The target is an SHSP domain-containing protein from Bacteria division TA06, a member of the small heat shock protein family, whose best-known members are chaperones that help keep other proteins from clumping. The sequence shown may be one domain of it. The binder is an antibody Fv, made of a heavy-chain domain (VH) and a light-chain domain (VL).

Target sequence: MERDDILDDVNRMRNEVEALFEDFFRFQHSLALAGGHVWRPSADCYETKAHIVIIMELAGVAAEDVEVFASARALTVRGTRRDLTPRERHRNYHKMEINFGDFEQVIPFWCSVDIDDLETSLDRGILTIRMPKEGSRPQPRTIDIE

Starting design: VH: QVQLQHSGGGLEQPGGSLRISCAASGFNVKQGGFSWVRQAPGKGLQWVSTIGNVGNVKHYADSVRGRFTVSRDTSKNMVYLQMNSLRVEDTALYYCVKQDFGLDFWGQGTLVTVSS VL: DIQMTQSPATLSVSPGETVTLSCRASQSISNHLAWYRHKAGQAPMILVSGASNLASGAPARFSGSGYGTEFTLTITSLQSEDFAVYYCLQYYSYPWTFGQGTKVEVK

Predicted starting complex, target first:
């Protein structure tokens, strides 16, 4: 009973902090914007001599549920992570940290990028995006055949 | 500036084959997914096929699965729909559509007529 | 397959009126619903995506709402180009499915 009260207080405090952080982020992002995305996947971004590479954690996300867009200034990844937890009539959550539903991540570029020659792969929940730097070396383009 | 230009429509006999095409300009076909949507005479819109940009995953309506193939040629900036074993009920105006959370930007369509 | 049911099938209205169109999904599709206006002889035009996000280039008189299974499109101050057929699309699960359409006609 006292242990249950302590766990309930900890979970409530975590939820309140997470809600506050989400509200603050949405407030900063939603000035003049309509609608929003529910969560933001973790991503790393690195470069090699000829490429920019973005790696993103999308565990449980099917390739059909992800789209990648590039502009001259930024890469955007949008999609949805479907809630595939077992359907139960009654669920009493004691810990609830996994994000489901729509997601978006925006990664600004720090150099000129050839956005017309991007490559993507999703393997074991890791999305990898590679883009050549603009003007580095001419490379033969790969024809995308079914 | 952004355009989807159709080609390859026409008349074909049942059991025949036809490839219809969509040329993109103002953007690259690697960016985002593409869908084919058709409208038979006097009918509503029907989704036919989608090709995604992550893993090139392809999906088809049951009525065309096994007969139609969607594909993408990034060197020519083209999207294709190869239609085999055509049936009279495949007669429709076919639209190529660029995706951005739903079907966002539509070409003007190309007519496919299947009759003996 | 997720069935999309639009109502009414036909709506007769005068220019300047405000109208509301309905779309119902046979199971939850979250907010993965888009609305289209289709005028004869033209390609369909997206009006709303994500149930409530007004599409770039769509007139401000259009607004969408809904979540789960029930969705609406509202057109305020109906213009002459708005006499057309309207479709909803669910893009939550393959196969993607359109509703059967609502024809908005002048009366």
């Amino acid at each position: 009973m006292e242990r249950d009260d302590i766990l309930d207080d900890v979970n409530r405090m975590r939820n309140e902090v997470e809600a506050l952080f989400e509200d603050f982020f949405r407030f900063q992002h939603s000035l003049a914007l309509a609608g929003g995305h529910v969560w933001r996947p973790s991503a790393d971004c690195y470069e090699t001599k000829a490429h920019i590479v973005i790696i993103m954690e999308l565990a449980g996300v099917a390739a059909e549920d992800v789209e990648v867009f590039a502009s001259a200034r930024a890469l955007t990844v949008r999609g949805t992570r479907r809630d595939l937890t077992p359907r139960e009539r009654h669920r009493n959550y004691h810990k609830m940290e996994i994000n489901f539903g729509d997601f978006e991540q925006v990664i600004p570029f720090w150099c000129s990028v050839d956005i017309d020659d991007l490559e993507t792969s999703l393997d074991r929940g890791i999305l990898t995006i590679r883009m050549p730097k603009e003007g580095s070396r001419p490379q033969p383009r790969t024809i995308d055949i079914e | 500036q952004v355009q989807l230009q159709h080609s390859g429509g026409g008349l074909e006999q049942p059991g025949g084959s036809l490839r219809i095409s969509c040329a993109a300009s103002g953007f690259n076909v690697k960016q985002g997914g593409f869908s084919w949507v058709r409208q038979a005479p006097g009918k509503g819109l029907q989704w036919v096929s989608t090709i995604g940009n992550v893993g090139n995953v392809k999906h088809y309506a049951d009525s065309v699965r096994g007969r139609f193939t969607v594909s993408r040629d990034t060197s020519k900036n083209m999207v294709y729909l190869q239609m085999n074993s055509l049936r009279v009920e495949d007669t429709a105006l076919y639209y190529c559509v660029k995706q951005d959370f739903g079907l966002d930007f539509w070409g003007q369509g190309t007519l496919v007529t299947v009759s003996s | 397959d997720i069935q999309m049911t639009q109502s009414p099938a036909t709506l007769s209205v005068s220019p300047g009126e405000t109208v509301t169109l309905s779309c119902r999904a046979s199971q939850s599709i979250s907010n993965h619903l888009a609305w289209y206006r289709h005028k004869a002889g033209q390609a369909p035009m997206i009006l709303v995506s994500g149930a409530s996000n007004l599409a770039s280039g769509a007139p401000a008189r259009f607004s969408g709402s809904g979540y789960g299974t029930e969705f609406t499109l509202t057109i305020t101050s109906l213009q002459s180009e708005d006499f057309a057929v309207y479709y909803c699309l669910q893009y939550y699960s393959y196969p993607w499915t359109f509703g059967q359409g609502t024809k908005v006609e002048v009366k």

Residues are numbered sequentially along each chain as shown, not by an antibody numbering scheme. The site on the target is mostly strand, with loops at its edges. The target's V66, V68, F69, L122 and L127 offer greasy surface; its E64, E67, D102, D116 and D117 bring negative charge, and its R78 and R82 bring positive charge. In the starting design, VH covers most of this surface through its three CDRs, while VL reaches the target's E64, T80, R82 and D102.

No binding has been measured here: the structures and the outcomes alike are computed predictions. Each step makes one or two changes to the reference, meaning the best design so far, and a change is kept only if the result is predicted to be superior.

### Step 1: N28D and D100L in VH

The changes are N28D in CDR-H1 and D100L in CDR-H3. Together they score far below the reference, here the starting design, and the model no longer settles on a binding pose. N28 packs against the target's D116 and its side chain hydrogen-bonds to that residue's backbone. D100 forms a salt bridge with the target's R78, packs on F69 and sits close to the like-charged E67. Aspartate at 28 probably puts one negative charge beside another, at D116, but the pair cannot be separated. The reference stays.

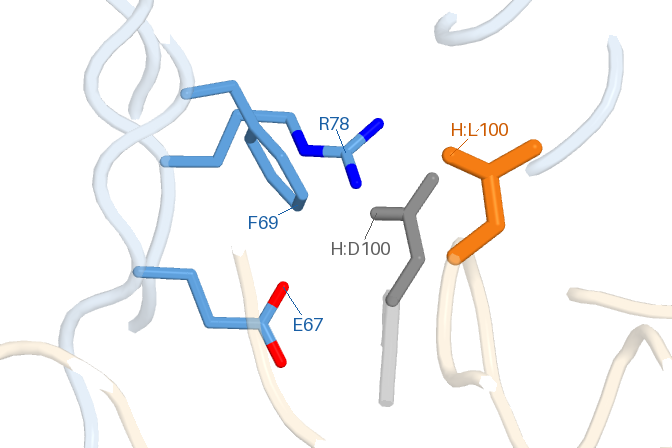
Close-up of VH D100L, with the old side chain gray, the new one orange and the target's E67, F69 and R78 blue. Each close-up shows one of several predicted models, with close polar atoms joined by dashes; the text counts only contacts that most of the models share.

### Step 2: K58S in VH

This step swaps a long, charged side chain for a small polar one in CDR-H2: K58S. It scores level with the reference. Neither K58 nor S58 has a steady contact with the target in the models, which probably explains why the prediction hardly responds. The reference keeps K58.

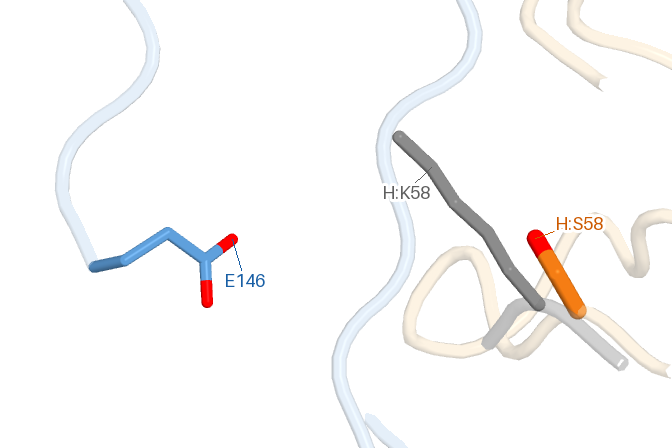
Close-up of VH K58S, with the target's E146.

### Step 3: N53F and G55P in VH

Both changes, N53F and G55P, fall in CDR-H2. The modelled interface deteriorates badly, with no dependable pose left. In the reference, N53 bonds twice: its side chain to the backbone of the target's V68, and its own backbone to the target's T120. G55 only grazes T120. Phenylalanine cannot replace the hydrogen bond from asparagine's side chain, a likely part of the loss, though the proline may matter as much. Neither change is kept.

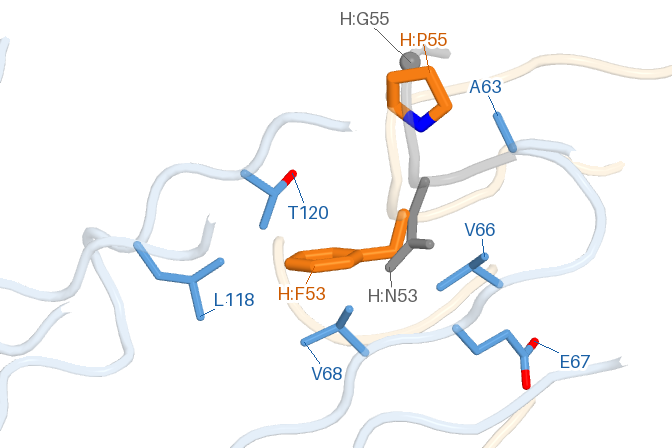
Close-up of VH N53F and G55P, with the target's A63, V66, E67, V68, L118 and T120.

### Step 4: V57L and D100S in VH

Here V57L in CDR-H2 is joined by D100S in CDR-H3. The pair is computed to be highly unfavorable, and again the model finds no pose it can trust. V57 has only slight contact with the target's A63 and E64. At position 100, serine's lack of charge removes both the attraction to the target's R78 and the repulsion from its E67, so charge alone gives no clear verdict. The contacts do not show which change does the harm, and the reference stands.

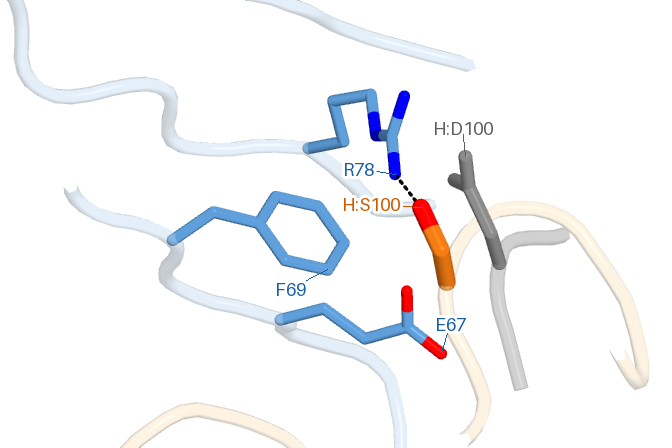
Close-up of VH D100S, with the target's E67, F69 and R78.

### Step 5: Q31A and V54Y in VH

The changes are Q31A in CDR-H1 and V54Y in CDR-H2. By the score this variant is far inferior to the reference, and its placement on the target is lost. The side chain of Q31 hydrogen-bonds to the backbone of the target's I115, which alanine cannot do. V54 packs into a greasy patch formed by the target's A63, V66 and L127. Tyrosine is much bulkier than valine and may not fit there, but two changes are in play. Both are dropped.

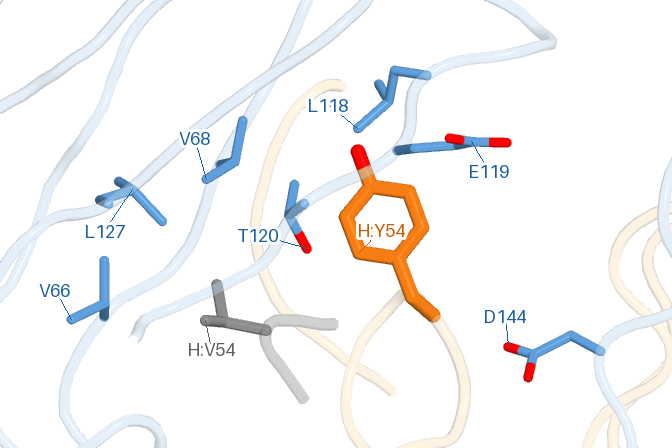
Close-up of VH V54Y laid onto the earlier design's pose, with the target's V66, V68, L118, E119, T120, L127 and D144.

### Step 6: S93G and Y94F in VL

Attention moves to CDR-L3, with S93G and Y94F. The computed score is essentially unchanged. Position 93 touches the target's R82 only lightly, with serine or glycine. Position 94 packs on the target's E64 either way. Phenylalanine keeps tyrosine's aromatic ring and loses only the hydroxyl, which probably contributes little here. The reference is not replaced.

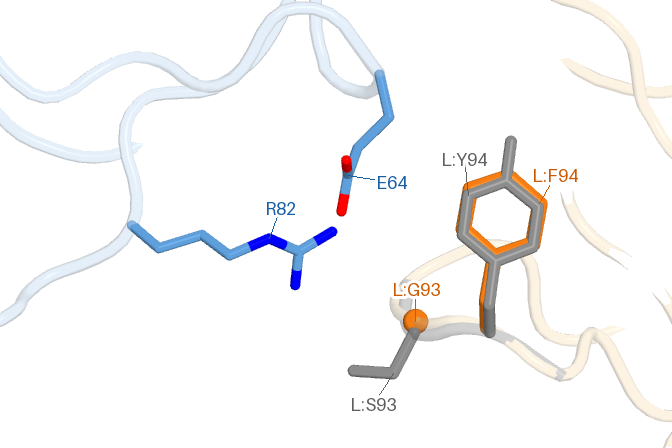
Close-up of VL Y94F and S93G, with the target's E64 and R82.

### Step 7: G55N in VH

This is a single change in CDR-H2, G55N. The modelled interface improves, and the variant becomes the new reference. G55 does little more than brush the target's T120. N55 packs on the target's A63 and L122, and its side chain hydrogen-bonds to the backbone of L122. Nearby, V57 now packs on A63, and the close approach of D100 to the like-charged E67 disappears. The likely reason is simple: asparagine brings a polar side chain where glycine has none. Because the change is made alone, the gain belongs to it.

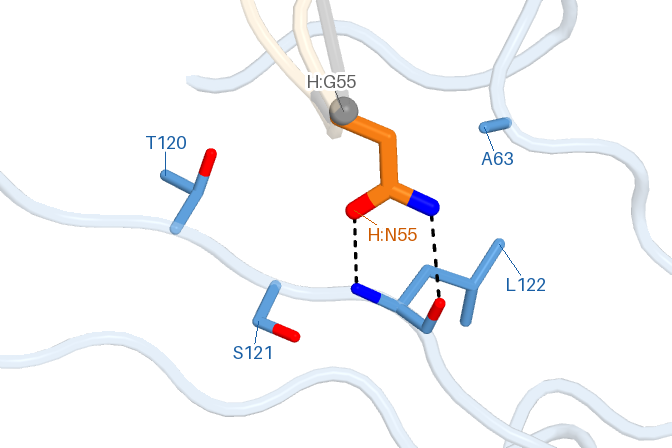
Close-up of VH G55N, with the target's A63, T120, S121 and L122.

### Step 8: H32R in VL

In CDR-L1, H32R is tried alone. It scores below the reference, a plain loss. H32 packs on the target's T80 and D102 and hydrogen-bonds to D102. R32 forms a salt bridge with D102 and a side-chain hydrogen bond to the backbone of G79, while VH F101 stops packing on G79. On paper, a positive charge suits D102, so the new contacts do not explain the drop. Histidine remains in the reference.

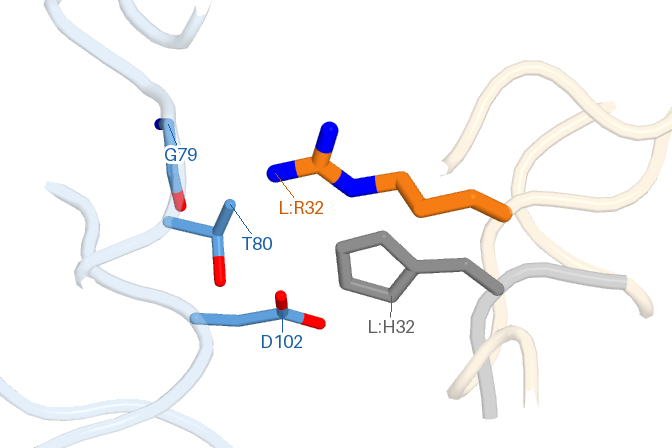
Close-up of VL H32R, with the target's G79, T80 and D102.

### Step 9: K30R in VH

K30R, in CDR-H1, exchanges one positively charged side chain for another. The prediction rates the two about equal. K30 makes a salt bridge with the target's D117. R30 keeps it, packs on D117 and L118, and adds side-chain hydrogen bonds to the backbones of D116 and L118. Elsewhere, D100 returns to its uneasy closeness with the target's E67. The shared positive charge may be what counts, since the extra contacts bring no computed gain. The reference keeps K30.

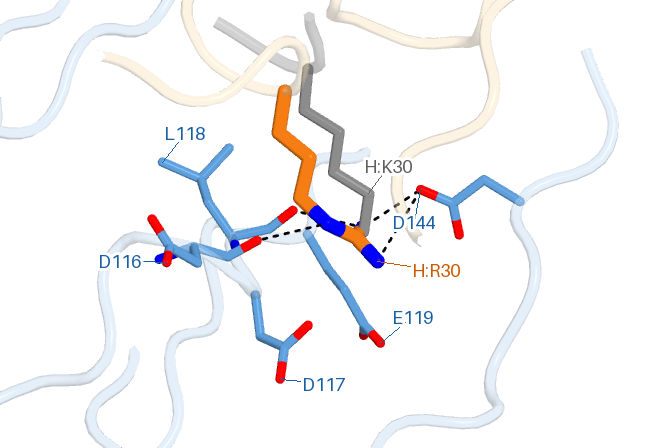
Close-up of VH K30R, with the target's D116, D117, L118, E119 and D144.

### Step 10: V54Y and H59Y in VH

V54Y is tried again, now with H59Y, also in CDR-H2. The result is far inferior by the score, and the modelled complex loses its defined pose. In the reference, V54 packs on the target's A63 and V66, while H59 packs on E64 and hydrogen-bonds to it. This is the second large loss that includes Y54, which fits the idea that tyrosine is too bulky for that patch. Still, each time it has a partner, so the suspicion is unproven. The reference holds.

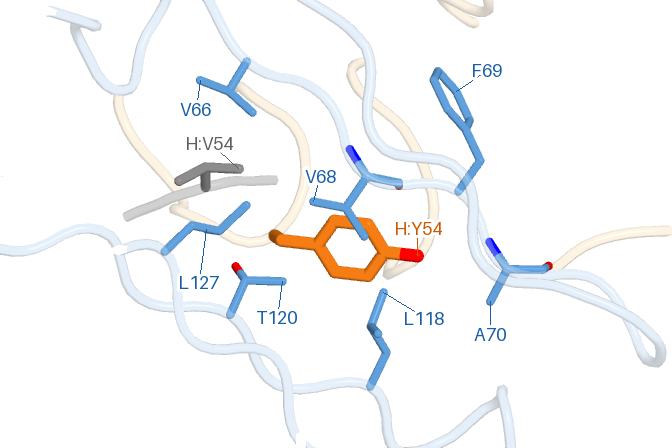
Close-up of VH V54Y laid onto the earlier design's pose, with the target's V66, V68, F69, A70, L118, T120 and L127.

### Step 11: H59T and D100I in VH

The changes are H59T in CDR-H2 and D100I in CDR-H3. Together they are computed to be favorable, and they set a new reference. Yet several contacts weaken: T59 only skims the target's E64, and I100 gives up the salt bridge with R78 for light contact with E67 and F69. VH F101 no longer packs on G79, nor VL H32 on T80. In return, the side chain of N28 bonds to the backbone of D116, and V54 packs on L122. Removing a negative charge near E67 could help, but L100 and S100 removed it too, in steps that lost. The contacts leave the gain largely unexplained, and the credit is shared.

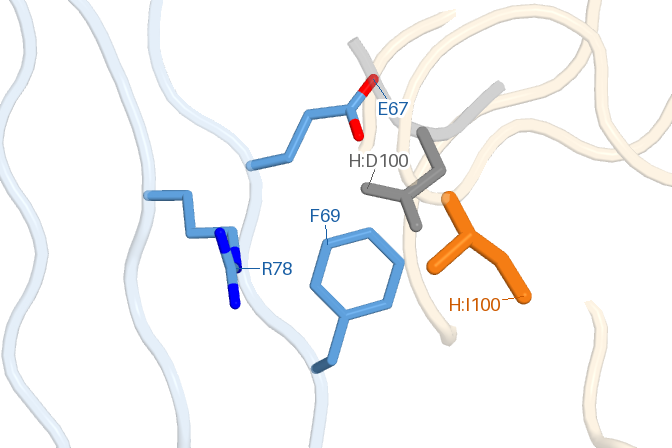
Close-up of VH D100I, with the target's E67, F69 and R78.

### Step 12: Q31N and V57A in VH

Two side chains shrink: Q31N in CDR-H1 and V57A in CDR-H2. The pair scores above the reference and replaces it. Q31 packs on the target's A70, with side-chain hydrogen bonds to the backbones of A70 and I115. N31 gives up the bond to I115, keeps the one to A70, and packs on both F69 and A70. A57 still packs on A63 and E64, and T59 now packs on E64 as well. Asparagine keeps the amide group in a shorter side chain, which may suit this spot better, though the step cannot divide the gain between the two changes.

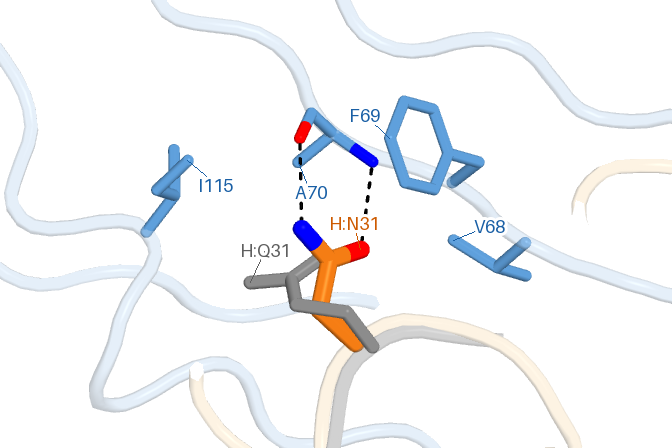
Close-up of VH Q31N, the old binder laid onto the new pose, with the target's V68, F69, A70 and I115.

### Step 13: Y94K in VL

CDR-L3 is revisited with Y94K. The computed score barely moves. Y94 packs on the target's E64, whereas K94 touches it only lightly. Opposite charges might be expected to pair here, but the model shows no salt bridge. The whole pose also shifts, so a contact-by-contact comparison is less secure. Tyrosine stays in the reference.

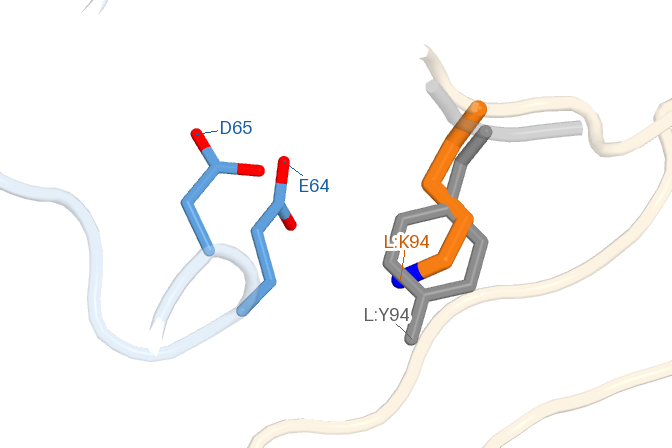
Close-up of VL Y94K, with the target's E64 and D65.

### Step 14: Q99L in VH and L54I in VL

This step pairs Q99L in CDR-H3 with L54I in CDR-L2. By the score, it matches the reference. Q99 hydrogen-bonds to the target's E67; L99, with no polar group in its side chain, merely grazes it. VL position 54 has no steady contact before or after. The lost hydrogen bond seems to cost little, although the pose shifts and the second change could mask an effect. Neither change is carried forward.

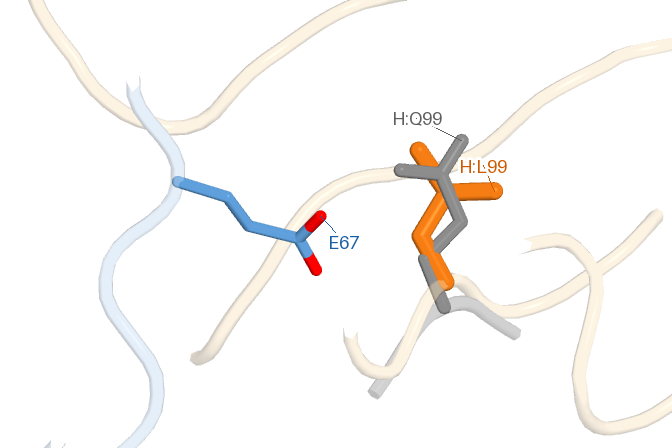
Close-up of VH Q99L, with the target's E67.

### Step 15: N31G in VH

N31G tests position 31 on its own. The modelled interface deteriorates, clearly but not drastically. N31's packing on the target's F69 and A70 goes, as does its hydrogen bond to the backbone of A70. G31 has only faint contact with V68, D116 and L118. Nearby, G32 loses its backbone-to-backbone hydrogen bond with V68, and N53 its packing there, while K30 gains packing on E119. Glycine has no side chain to do asparagine's work, the likeliest reason for the drop. The reference keeps N31.

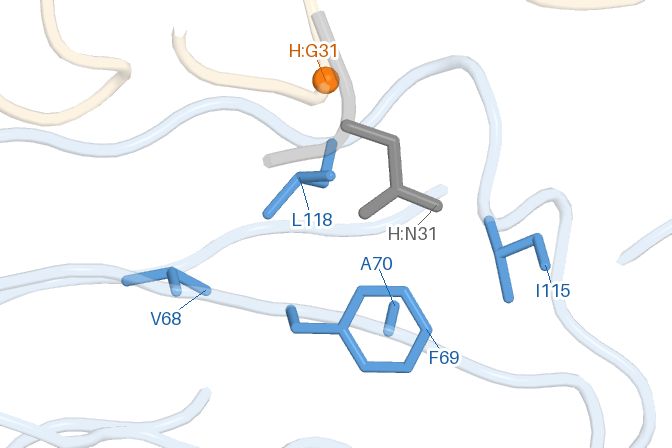
Close-up of VH N31G, with the target's V68, F69, A70, I115 and L118.

### Step 16: G102D in VH and N53Y in VL

The changes are G102D in CDR-H3 and N53Y in CDR-L2. Their predicted effect is negligible. Neither position has a steady contact with the target, before or after, so there is little for the new side chains to gain or spoil directly. The pose shifts all the same, for reasons the contacts do not show. The reference is unchanged.

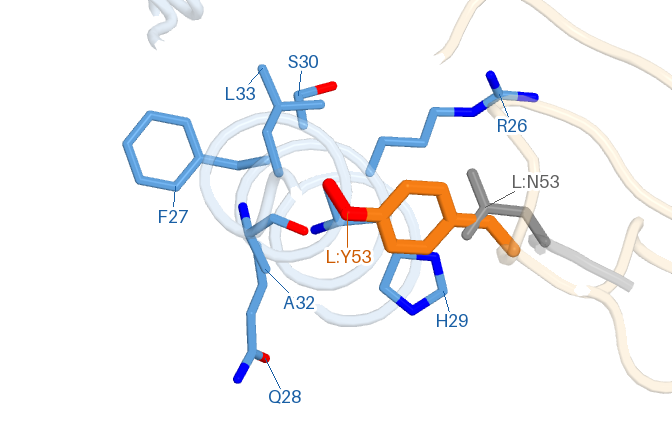
Close-up of VL N53Y, with the target's R26, F27, Q28, H29, S30, A32 and L33.

### Step 17: N31G and V54I in VH

N31G returns, this time with V54I in CDR-H2. The pair falls far below the reference, a larger loss than N31G shows alone. The contacts of N31 vanish again, along with G32's backbone bond to the target's V68 and N53's packing on it. I54 keeps all of V54's packing, on A63, V66, L122 and L127, and adds V68 and T120. So isoleucine does not rescue the glycine, and may make matters worse, but its contacts give no reason why. Both changes are set aside.

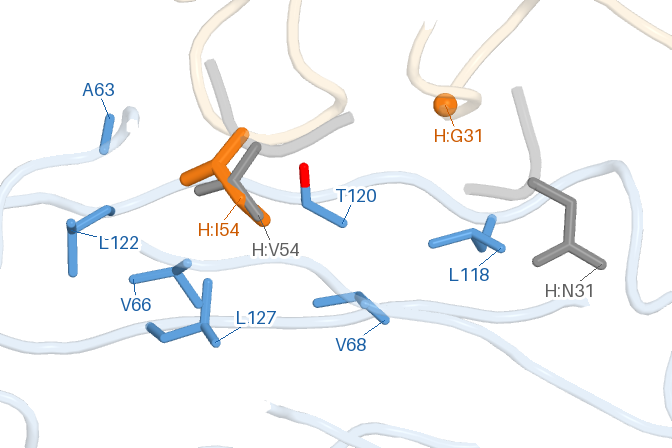
Close-up of VH V54I and N31G, with the target's A63, V66, V68, L118, T120, L122 and L127.

### The overall best

The best design is the reference set at step 12. It carries five changes, all in VH: Q31N, G55N, V57A, H59T and D100I. It is predicted to be far superior to the starting design, with a confidently modelled interface.

Final design: VH: QVQLQHSGGGLEQPGGSLRISCAASGFNVKNGGFSWVRQAPGKGLQWVSTIGNVNNAKTYADSVRGRFTVSRDTSKNMVYLQMNSLRVEDTALYYCVKQIFGLDFWGQGTLVTVSS VL: DIQMTQSPATLSVSPGETVTLSCRASQSISNHLAWYRHKAGQAPMILVSGASNLASGAPARFSGSGYGTEFTLTITSLQSEDFAVYYCLQYYSYPWTFGQGTKVEVK

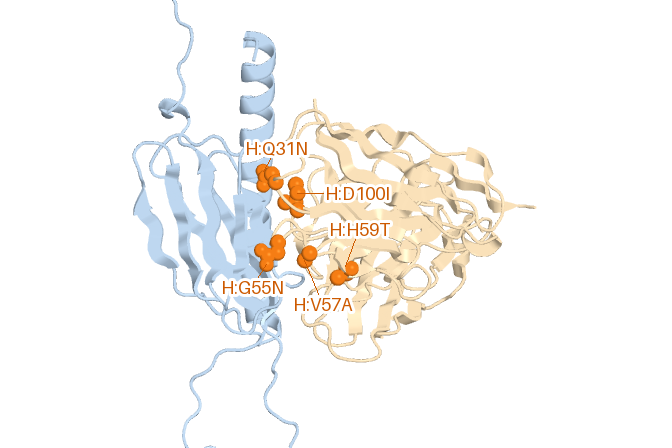
The whole final complex, with the target pale blue, the binder pale orange, and the side chains that differ from the start shown as orange spheres.

### What this target wants from a binder

The predictions favor a VH-led interface. In CDR-H1, they favor a small polar side chain at 28 and a positive charge at 30, facing the target's D117, where lysine and arginine do equally well. Asparagine suits 31, and glycine there is predicted to be worse.

In CDR-H2, N53 bonds to the target's V68 and T120, and V54 fills the greasy patch around A63, V66, L122 and L127. Tyrosine at 54 is best avoided, though it was only tried with partners. N55 has the clearest support, having gained on its own. Small residues at 57 and 59 fit the best design, but their share of the credit is unsettled.

In CDR-H3, F101 packs on the target's E67, F69, T76 and R78. I100 belongs to the best design, yet leucine and serine at 100 appeared in failed pairs, so no general rule follows. Q99 seems replaceable.

In VL, H32 is worth keeping for the target's D102, and arginine there is predicted to be worse even with a salt bridge. Position 94 tolerates change. Positions without steady contact, such as VH 58, offer little to gain. Above all, a longer list of contacts does not guarantee a better prediction.